Student: What surface of the target does this binder cover?

Tutor: The target is an integral membrane protein from Mytilinidiales. The binder, a nanobody, covers a patch where both ends of the target chain lie near a loop between two helices. Every structure and binding effect we discuss is computed, not measured.

Student: Here is the target: MAAPNKILLSAAALHTLLSAAHTASGLTMFKDPAFARLPAILTKRVQAGWFEGSVFFAMLGLINYRWAHSGLADSTELGVAGLISLVCFGAGGWYAKSGDKAGGVLLTFAGLLQGVGVRSVL

And the starting nanobody: DVQLVESGGGLVQAGGSLRVSCAASGRTSYVRSMGWFRQAPGKEREFVAAIKWLVGITYYADSVKGRFTISRDSAKNTVYLQMNSLKPEDTAVYYCAASFSPNADDAYDEDKYPYWGQGTQVTVSS

Computed backbone of the complex, before any changes:
């Protein structure tokens, strides 16, 4: 019986923690009075997108956990891994460009960790 | 359960070529790697070659690199070992093995292969 892949287990843990941190951050961030200056529909759209991001990280945690135990089953899952990388590095670049260096580093690291983990089960 | 059946072994003169094959049946959709191991008389079983199933990345023991080629036919759930430039020291029983392990590094490690064939004898005469 093979042991689960440690790199992908680490990626699963990281993404699960990011889901929780992202949720907590959103609950605090949306109390900022600057949001009162936006039309209500824009604030609601941003809120929905932010917490959809929290669910995204939870899904990554589950997907990386499954891959840690079973590897990738087919080329469709390889495509999912590529899309995960695109989001992590894309969002990482966006945060870095907008002055959030910590967010940029964290997302880039998450993308690298997941990418190395996926490569180690190919 | 995965069942593995090797075929194609035999006697061949040094410098010759031989192709062995291994057909897998049973729960083959969960197989992540297949490999070949060999055991010469009086020696421990050793890794020869492996192939990862999804992308087709191949691994070889240093002693067979450049001479042996592992390949697969995923439609037939079959793996092949093409053995060229054979030497008397390649004489061994060749075992096919299969694993569900996701880890690439497990490809070399016989302890990570729960499924084995019965082996096929390859004899290289000088």
């Amino acid at each position: 019986m093979a042991a689960p892949n440690k790199i992908l287990l680490s990626a699963a843990a990281l993404h699960t923690l990011l889901s929780a941190a992202h949720t907590a951050s959103g609950l605090t961030m949306f109390k900022d009075p600057a949001f009162a200056r936006l039309p209500a529909i824009l604030t609601k759209r941003v809120q929905a997108g932010w917490f959809e991001g929290s669910v995204f990280f939870a899904m990554l945690g589950l997907i990386n956990y499954r891959w840690a135990h079973s590897g990738l089953a087919d080329s469709t899952e390889l495509g999912v891994a590529g899309l995960i990388s695109l989001v992590c590095f894309g969002a990482g670049g966006w945060y870095a460009k907008s002055g959030d260096k910590a967010g940029g580093v964290l997302l880039t690291f998450a993308g690298l960790l997941q990418g190395v983990g996926v490569r180690s089960v190919l | 359960d995965v069942q593995l059946v090797e075929s194609g072994g035999g006697l061949v003169q040094a410098g010759g070529s031989l192709r062995v094959s291994c057909a897998a049946s049973g729960r083959t959709s969960y197989v992540r790697s297949m490999g070949w191991f060999r055991q010469a008389p009086g020696k421990e079983r050793e890794f020869v070659a492996a192939i990862k199933w999804l992308v087709g990345i191949t691994y070889y023991a240093d002693s067979v690199k450049g001479r042996f080629t592992i390949s697969r036919d995923s439609a037939k759930n079959t793996v092949y070992l093409q053995m060229n430039s054979l030497k008397p020291e390649d004489t061994a029983v060749y075992y096919c093995a299969a694993s569900f392990s996701p880890n690439a590094d497990d490809a070399y490690d016989e302890d990570k292969y729960p499924y084995w064939g019965q082996g096929t004898q390859v004899t290289v005469s000088s």

Tutor: Numbering runs sequentially along each chain, without an antibody scheme. Each mutant is built on, and compared with, the best nanobody so far, called the template.

Student: Would methionine in place of Lys52, isoleucine in place of Val55 and arginine in place of Tyr108 help or hurt the interaction?

Tutor: Hurt, by prediction. Lys52 and Val55 in CDR2 rest against target Leu122, while Tyr108 in CDR3 has no steady contact. The mutant cannot be placed reliably, perhaps because the fit around Leu122 changes.

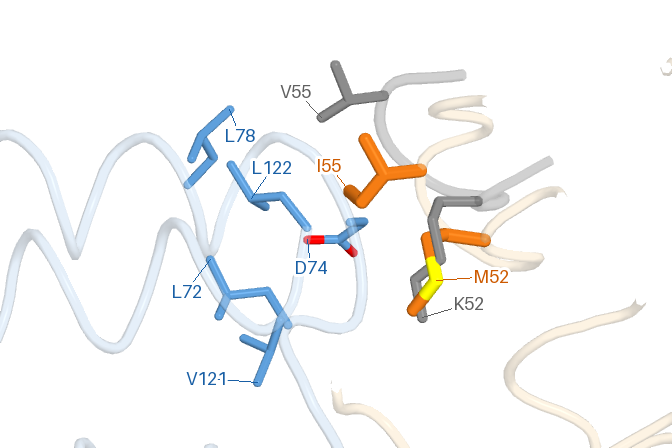
Isoleucine in place of Val55 and methionine in place of Lys52, with old side chains gray, new ones orange and target residues, including Leu122, blue. These views use one predicted model apiece and draw its polar contacts as dashes; the text goes by what most predictions agree on, which may be fewer bonds.

Student: Is complex formation favoured or disfavoured by alanine in place of Ser33, asparagine in place of Phe100 and alanine in place of Lys112?

Tutor: Favoured, in the model, so this becomes the template. Position 33 in CDR1 and the other two in CDR3 make no lasting target contact before or after, so contacts don't explain the gain.

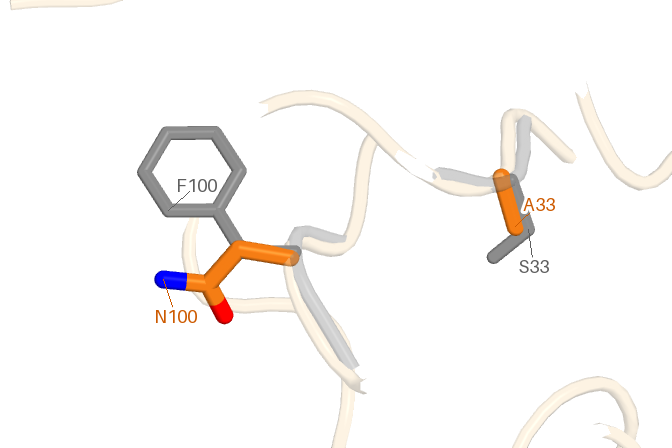
Asparagine in place of Phe100 and alanine in place of Ser33, with no target residue close enough to draw.

Student: What happens with methionine in place of Arg32 and asparagine in place of Leu54?

Tutor: Predicted binding gets weaker, with no dependable pose. Arg32 in CDR1 hydrogen-bonds to the target's Ser70 backbone and touches its Ala73; Leu54 in CDR2 lies against target Leu72 and Asp74. Methionine's side chain cannot donate that bond and asparagine is less hydrophobic, so either could contribute.

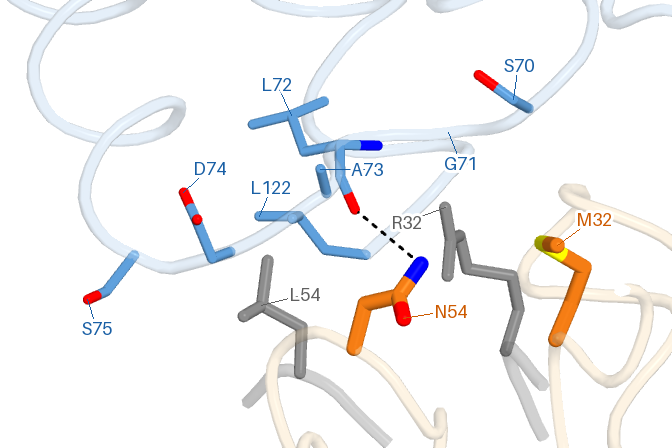
Asparagine in place of Leu54 and methionine in place of Arg32, beside target Ser70 through Ser75.

Student: Would tyrosine in place of Arg32 and arginine in place of Ser101 help or hurt?

Tutor: Hurt badly, the prediction says, leaving the pose uncertain. Tyrosine may not reproduce arginine's bond to target Ser70. Ser101 in CDR3 only grazes target Ala2, and a long arginine might crowd that spot.

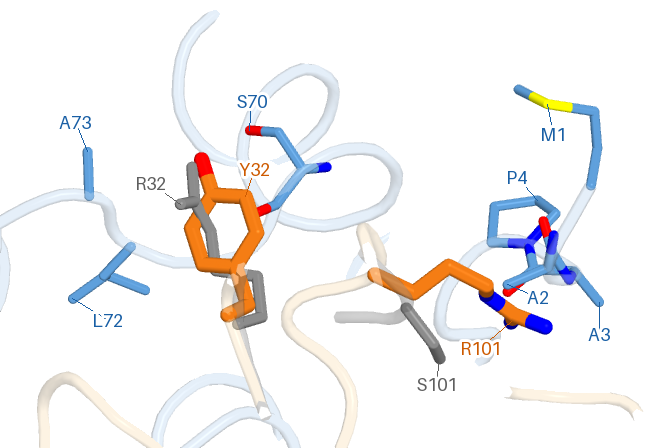
Tyrosine in place of Arg32 and arginine in place of Ser101, overlaid on the template's pose near target Ala2 and Ser70.

Student: Is the complex favoured or disfavoured by tyrosine in place of Arg32, lysine in place of Val55 and proline in place of Ala104?

Tutor: Strongly disfavoured, as computed, with no convincing arrangement. Ala104 in CDR3 bonds backbone to backbone with target Ser120, and proline both lacks an amide hydrogen and constrains the loop. Arg32's bond to target Ser70 and Val55's nonpolar contact with target Leu122 may suffer too.

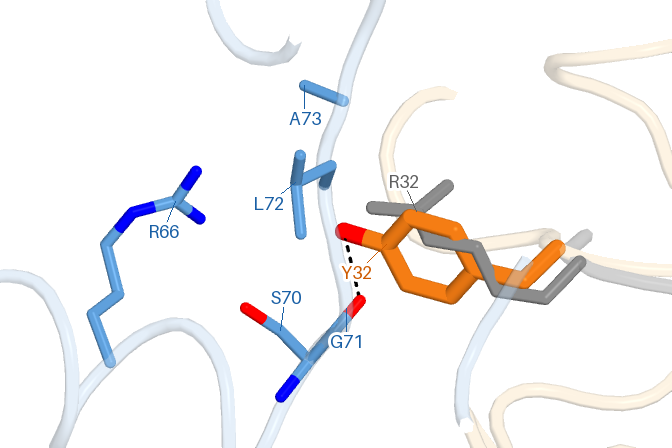
Tyrosine in place of Arg32, near target Ser70 and Ala73.

Student: What happens if we go with arginine in place of Lys52 and lysine in place of Ala104?

Tutor: Predicted binding improves greatly, and both enter the template. Arg52 keeps the contact with target Leu122 and adds hydrogen bonds to the target's Val121 and Leu122 backbone, which plausibly suits arginine's broad, donor-rich tip. Lys104 keeps the backbone bond and leans on target Ser120 and Leu122, though near the target's similarly charged Arg119. This mutant cannot separate their contributions.

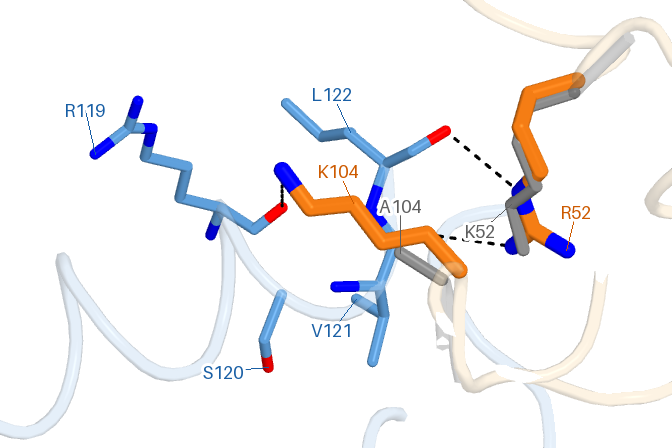
Lysine in place of Ala104 and arginine in place of Lys52, beside target Arg119 through Leu122.

Student: Would tryptophan in place of Arg32, methionine in place of Val55 and serine in place of Asn103 help or hurt?

Tutor: Hurt severely, in the model, and no trustworthy pose emerges. Asn103 in CDR3 hydrogen-bonds to the target's Ala3 backbone and Asn5, which serine may be too short to reach. The larger replacements could also disturb contacts with target Ser70 and Leu122.

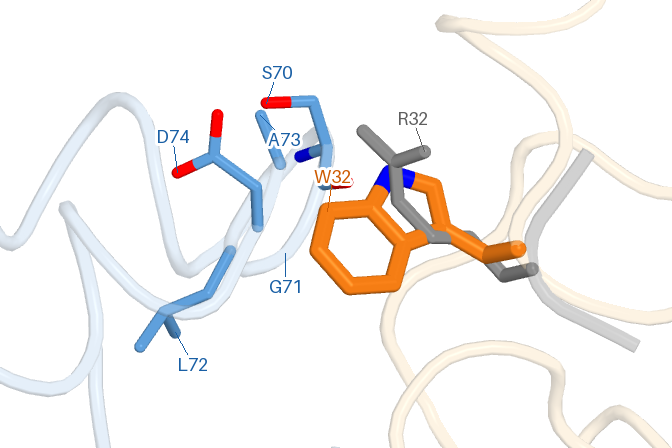
Tryptophan in place of Arg32, beside target Ser70 through Asp74.

Student: Is binding favoured or disfavoured by glutamine in place of Arg52, isoleucine in place of Leu54 and alanine in place of Pro102?

Tutor: Heavily disfavoured, by prediction, with placement unresolved. Glutamine may miss arginine's bonds to the target's tail, and isoleucine branches differently where leucine meets target Leu72, Asp74 and Leu78. Alanine removes a rigid CDR3 ring that sits against target His69 and Val121.

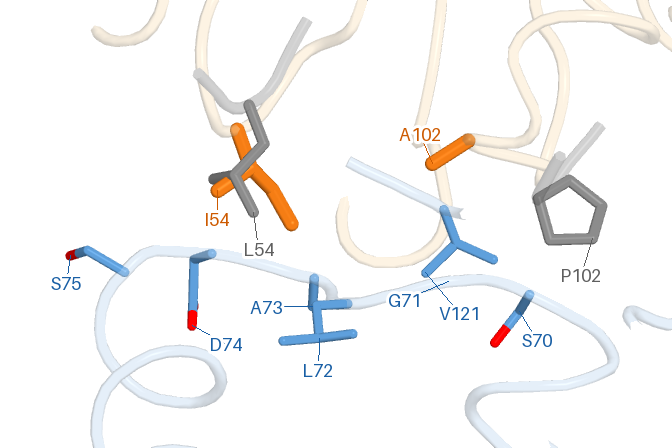
Isoleucine in place of Leu54 and alanine in place of Pro102, near target Leu72, Asp74 and Val121.

Student: What happens with histidine in place of Arg52, threonine in place of Lys104 and isoleucine in place of Asp106?

Tutor: Computed binding gets much weaker, without a reliable pose. Histidine probably lacks arginine's reach toward target Val121 and Leu122, and branched threonine might disturb the backbone bond to target Ser120. Asp106 in CDR3 only brushes target Ala2.

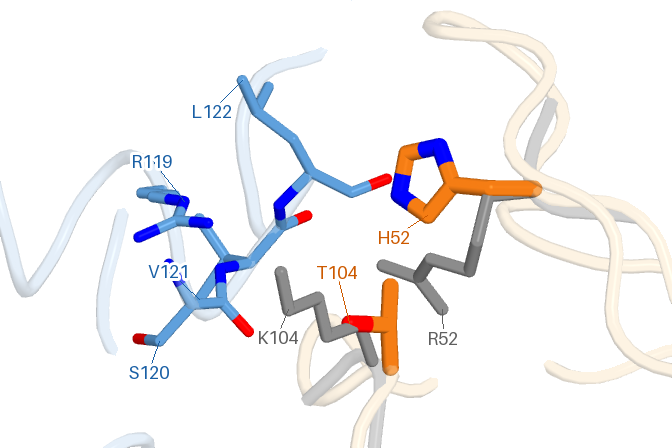
Threonine in place of Lys104 and histidine in place of Arg52, overlaid on the template's pose beside target Arg119 through Leu122.

Student: Would asparagine in place of Ser29 and glutamate in place of Asp105 help or hurt?

Tutor: Neither, really; predicted binding is about the same, and the template stays. Position 29 in CDR1 has no steady contact either way. In CDR3, the longer glutamate just skims target Ser120, apparently to little effect.

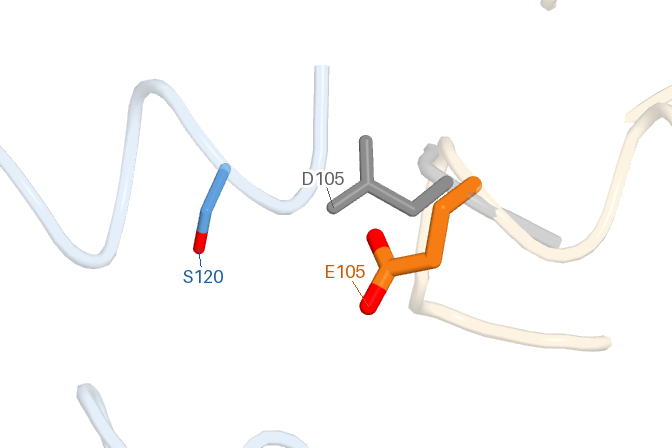
Glutamate in place of Asp105, near target Ser120.

Student: Is complex formation favoured or disfavoured by methionine in place of Leu54, phenylalanine in place of Asn103 and glutamine in place of Lys104?

Tutor: Disfavoured, as modelled, and the pose changes. Met54 loses leucine's contacts. Phe103 lies along target Leu72 through Ser75 instead of bonding to target Ala3 and Asn5, and the backbone at 104 switches from target Ser120 to Leu72. The new contacts seem not to compensate.

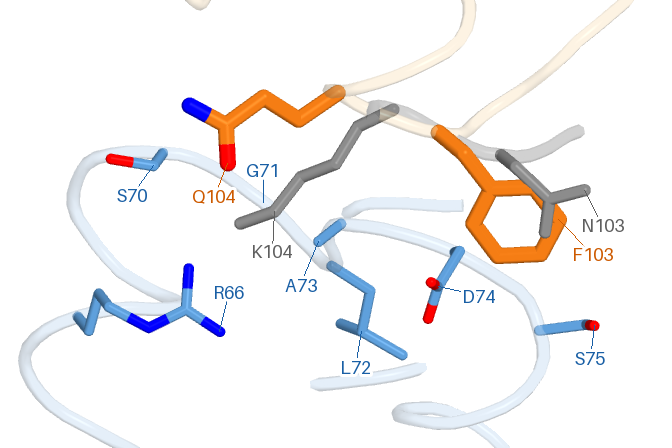
Phenylalanine in place of Asn103 and glutamine in place of Lys104, near target Leu72 through Ser75, with the template overlaid on the new pose.

Student: What happens with asparagine in place of Ser29, alanine in place of Lys104 and glutamate in place of Asp105?

Tutor: Predicted binding improves, and all three join the template. Asn29 and Glu105 make no steady contact and are about neutral as a pair, which points to alanine. It keeps the backbone bond to target Ser120 and probably relieves repulsion from target Arg119. The binder's Ile57 also gains contact with target Leu122.

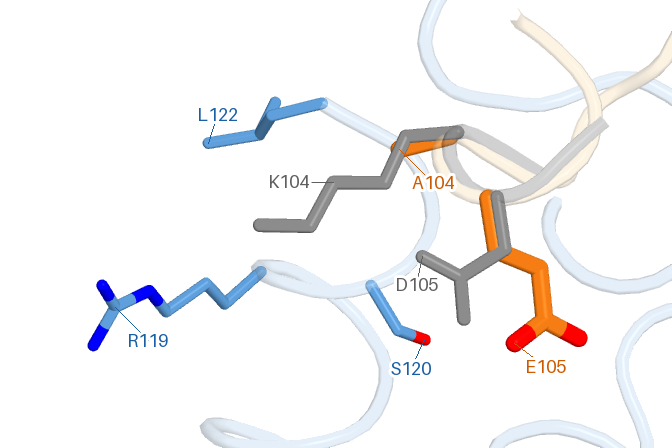
Alanine in place of Lys104 and glutamate in place of Asp105, near target Arg119, Ser120 and Leu122.

Student: Would proline in place of Arg32, glutamine in place of Arg52 and isoleucine in place of Leu54 help or hurt?

Tutor: Hurt greatly, by prediction, leaving no credible pose. Both arginines bond to target backbone, at Ser70 and at the tail, so two anchors probably go together. The fit against target Leu72 may change as well.

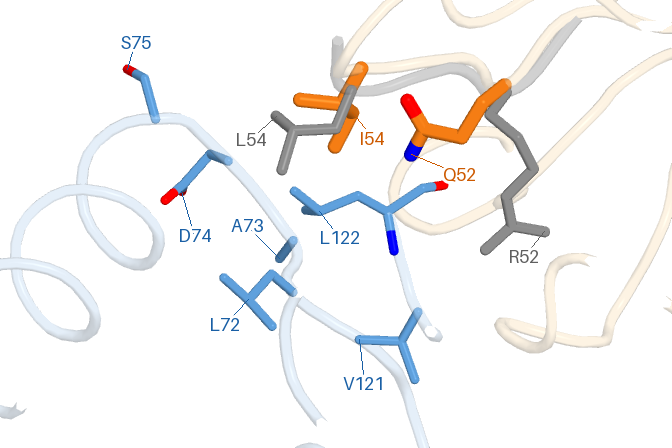
Isoleucine in place of Leu54 and glutamine in place of Arg52, overlaid on the template's pose near target Leu72 and Leu122.

Student: Is the complex favoured or disfavoured by leucine in place of Arg32 and phenylalanine in place of Leu54?

Tutor: Sharply disfavoured in the model, with its geometry uncertain. Leucine's side chain cannot hydrogen-bond to target Ser70. Phenylalanine keeps position 54 hydrophobic, but its ring may fit poorly against target Leu72 and Asp74.

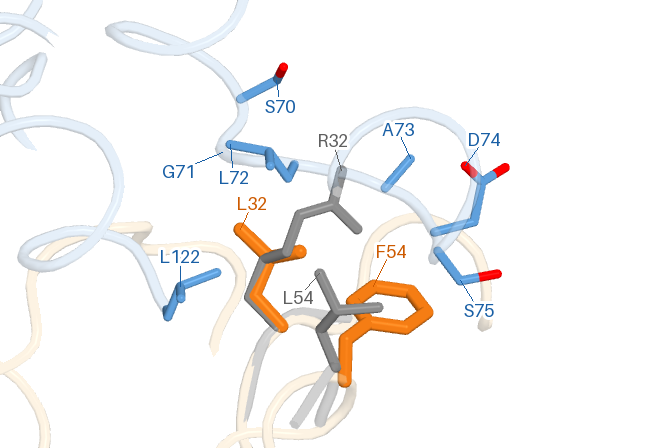
Phenylalanine in place of Leu54 and leucine in place of Arg32, overlaid on the template's pose beside target Ser70 through Ser75.

Student: What happens with phenylalanine in place of Arg32, tyrosine in place of Leu54 and methionine in place of Asp106?

Tutor: Binding is expected to get far weaker, and no pose is dependable. Two rings replace side chains that meet the target between Ser70 and Asp74, plausibly costing a hydrogen bond and a close fit. Asp106's faint touch on target Ala2 explains little.

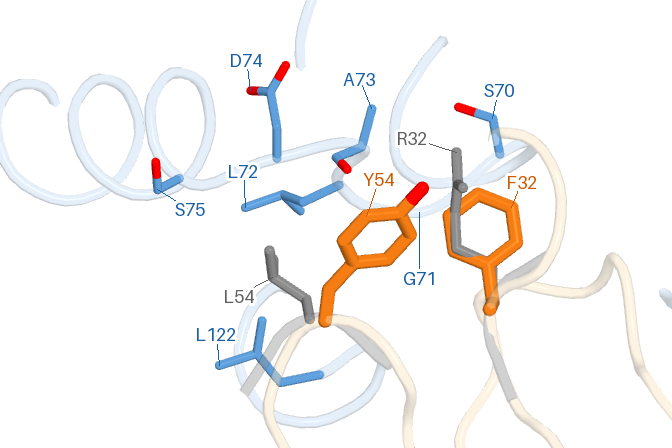
Tyrosine in place of Leu54 and phenylalanine in place of Arg32, overlaid on the template's pose near target Ser70 through Ser75.

Student: Would serine in place of Ile57, arginine in place of Tyr108 and alanine in place of Pro114 help or hurt?

Tutor: Neither, really, as computed, so the template stands. Serine gives up Ile57's CDR2 contact with target Leu122, suggesting that contact is dispensable. The two CDR3 positions have no steady target partner before or after.

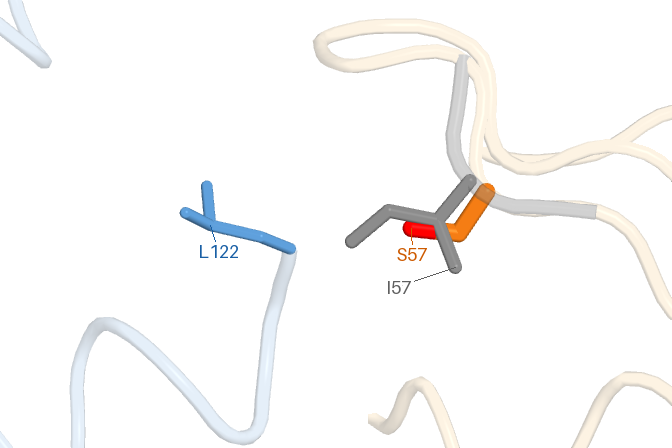
Serine in place of Ile57, near target Leu122.

Student: Is binding favoured or disfavoured by tryptophan in place of Arg32 and serine in place of Pro102?

Tutor: Strongly disfavoured, by prediction, with no clear placement. Pro102 nestles against target Ala68, His69 and Ser70, and serine offers less nonpolar surface and less rigidity. Tryptophan may also forfeit arginine's bond to that same helix end.

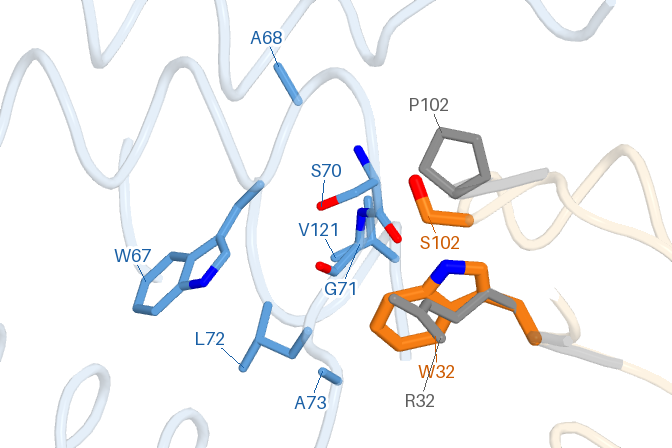
Serine in place of Pro102 and tryptophan in place of Arg32, overlaid on the template's pose near target Ala68 and Ser70.

Student: What happens with tyrosine in place of Pro102 and leucine in place of Asn103?

Tutor: Modelled binding gets much weaker, and the pose is in doubt. Tyrosine may crowd the target helix where proline rests. Leucine is near asparagine's size but has no polar side-chain group for target Ala3 and Asn5.

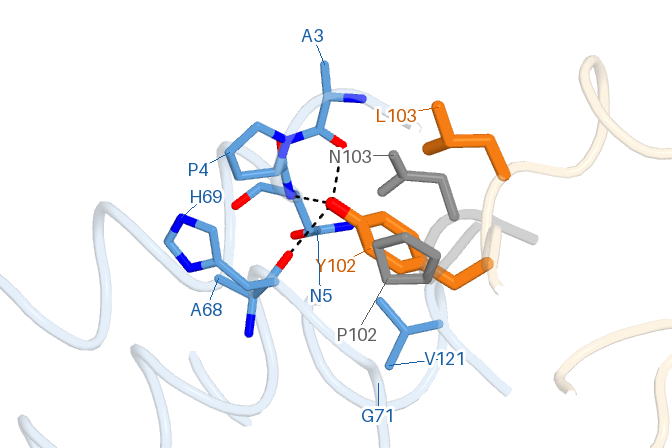
Tyrosine in place of Pro102 and leucine in place of Asn103, near target Ala3, Asn5 and His69.

Student: Which design is best overall?

Tutor: The current template, carrying Asn29, Ala33, Arg52, Asn100, Glu105 and Ala112, with Ala104 restored. It is predicted to bind far better than the start, through a confidently modelled interface.

Its sequence is: DVQLVESGGGLVQAGGSLRVSCAASGRTNYVRAMGWFRQAPGKEREFVAAIRWLVGITYYADSVKGRFTISRDSAKNTVYLQMNSLKPEDTAVYYCAASNSPNAEDAYDEDAYPYWGQGTQVTVSS

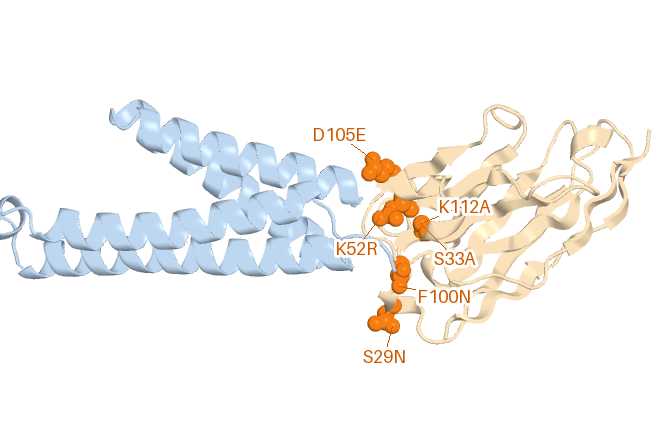
The whole final complex, with the target pale blue, the binder pale orange and side chains that differ from the start as orange spheres.

Student: What does this target want from a binder?

Tutor: The predictions favour hydrogen bonds to its backbone: from Arg32 to target Ser70, from Arg52 to target Val121 and Leu122, and from Asn103 to target Ala3, with another bond to its Asn5. At 104, small, neutral alanine suits the backbone pairing with target Ser120. Compact nonpolar side chains supply the packing: Leu54 on target Leu72 and Asp74, Val55 on target Leu122, and Pro102 on the helix end. Ile57 appears more forgiving.

They disfavour mutants that replace either arginine, reshape Leu54 or Pro102, or give up Asn103, and they prefer no positive charge beside target Arg119. Since the mutations come in groups, most of these single-position preferences remain inferences.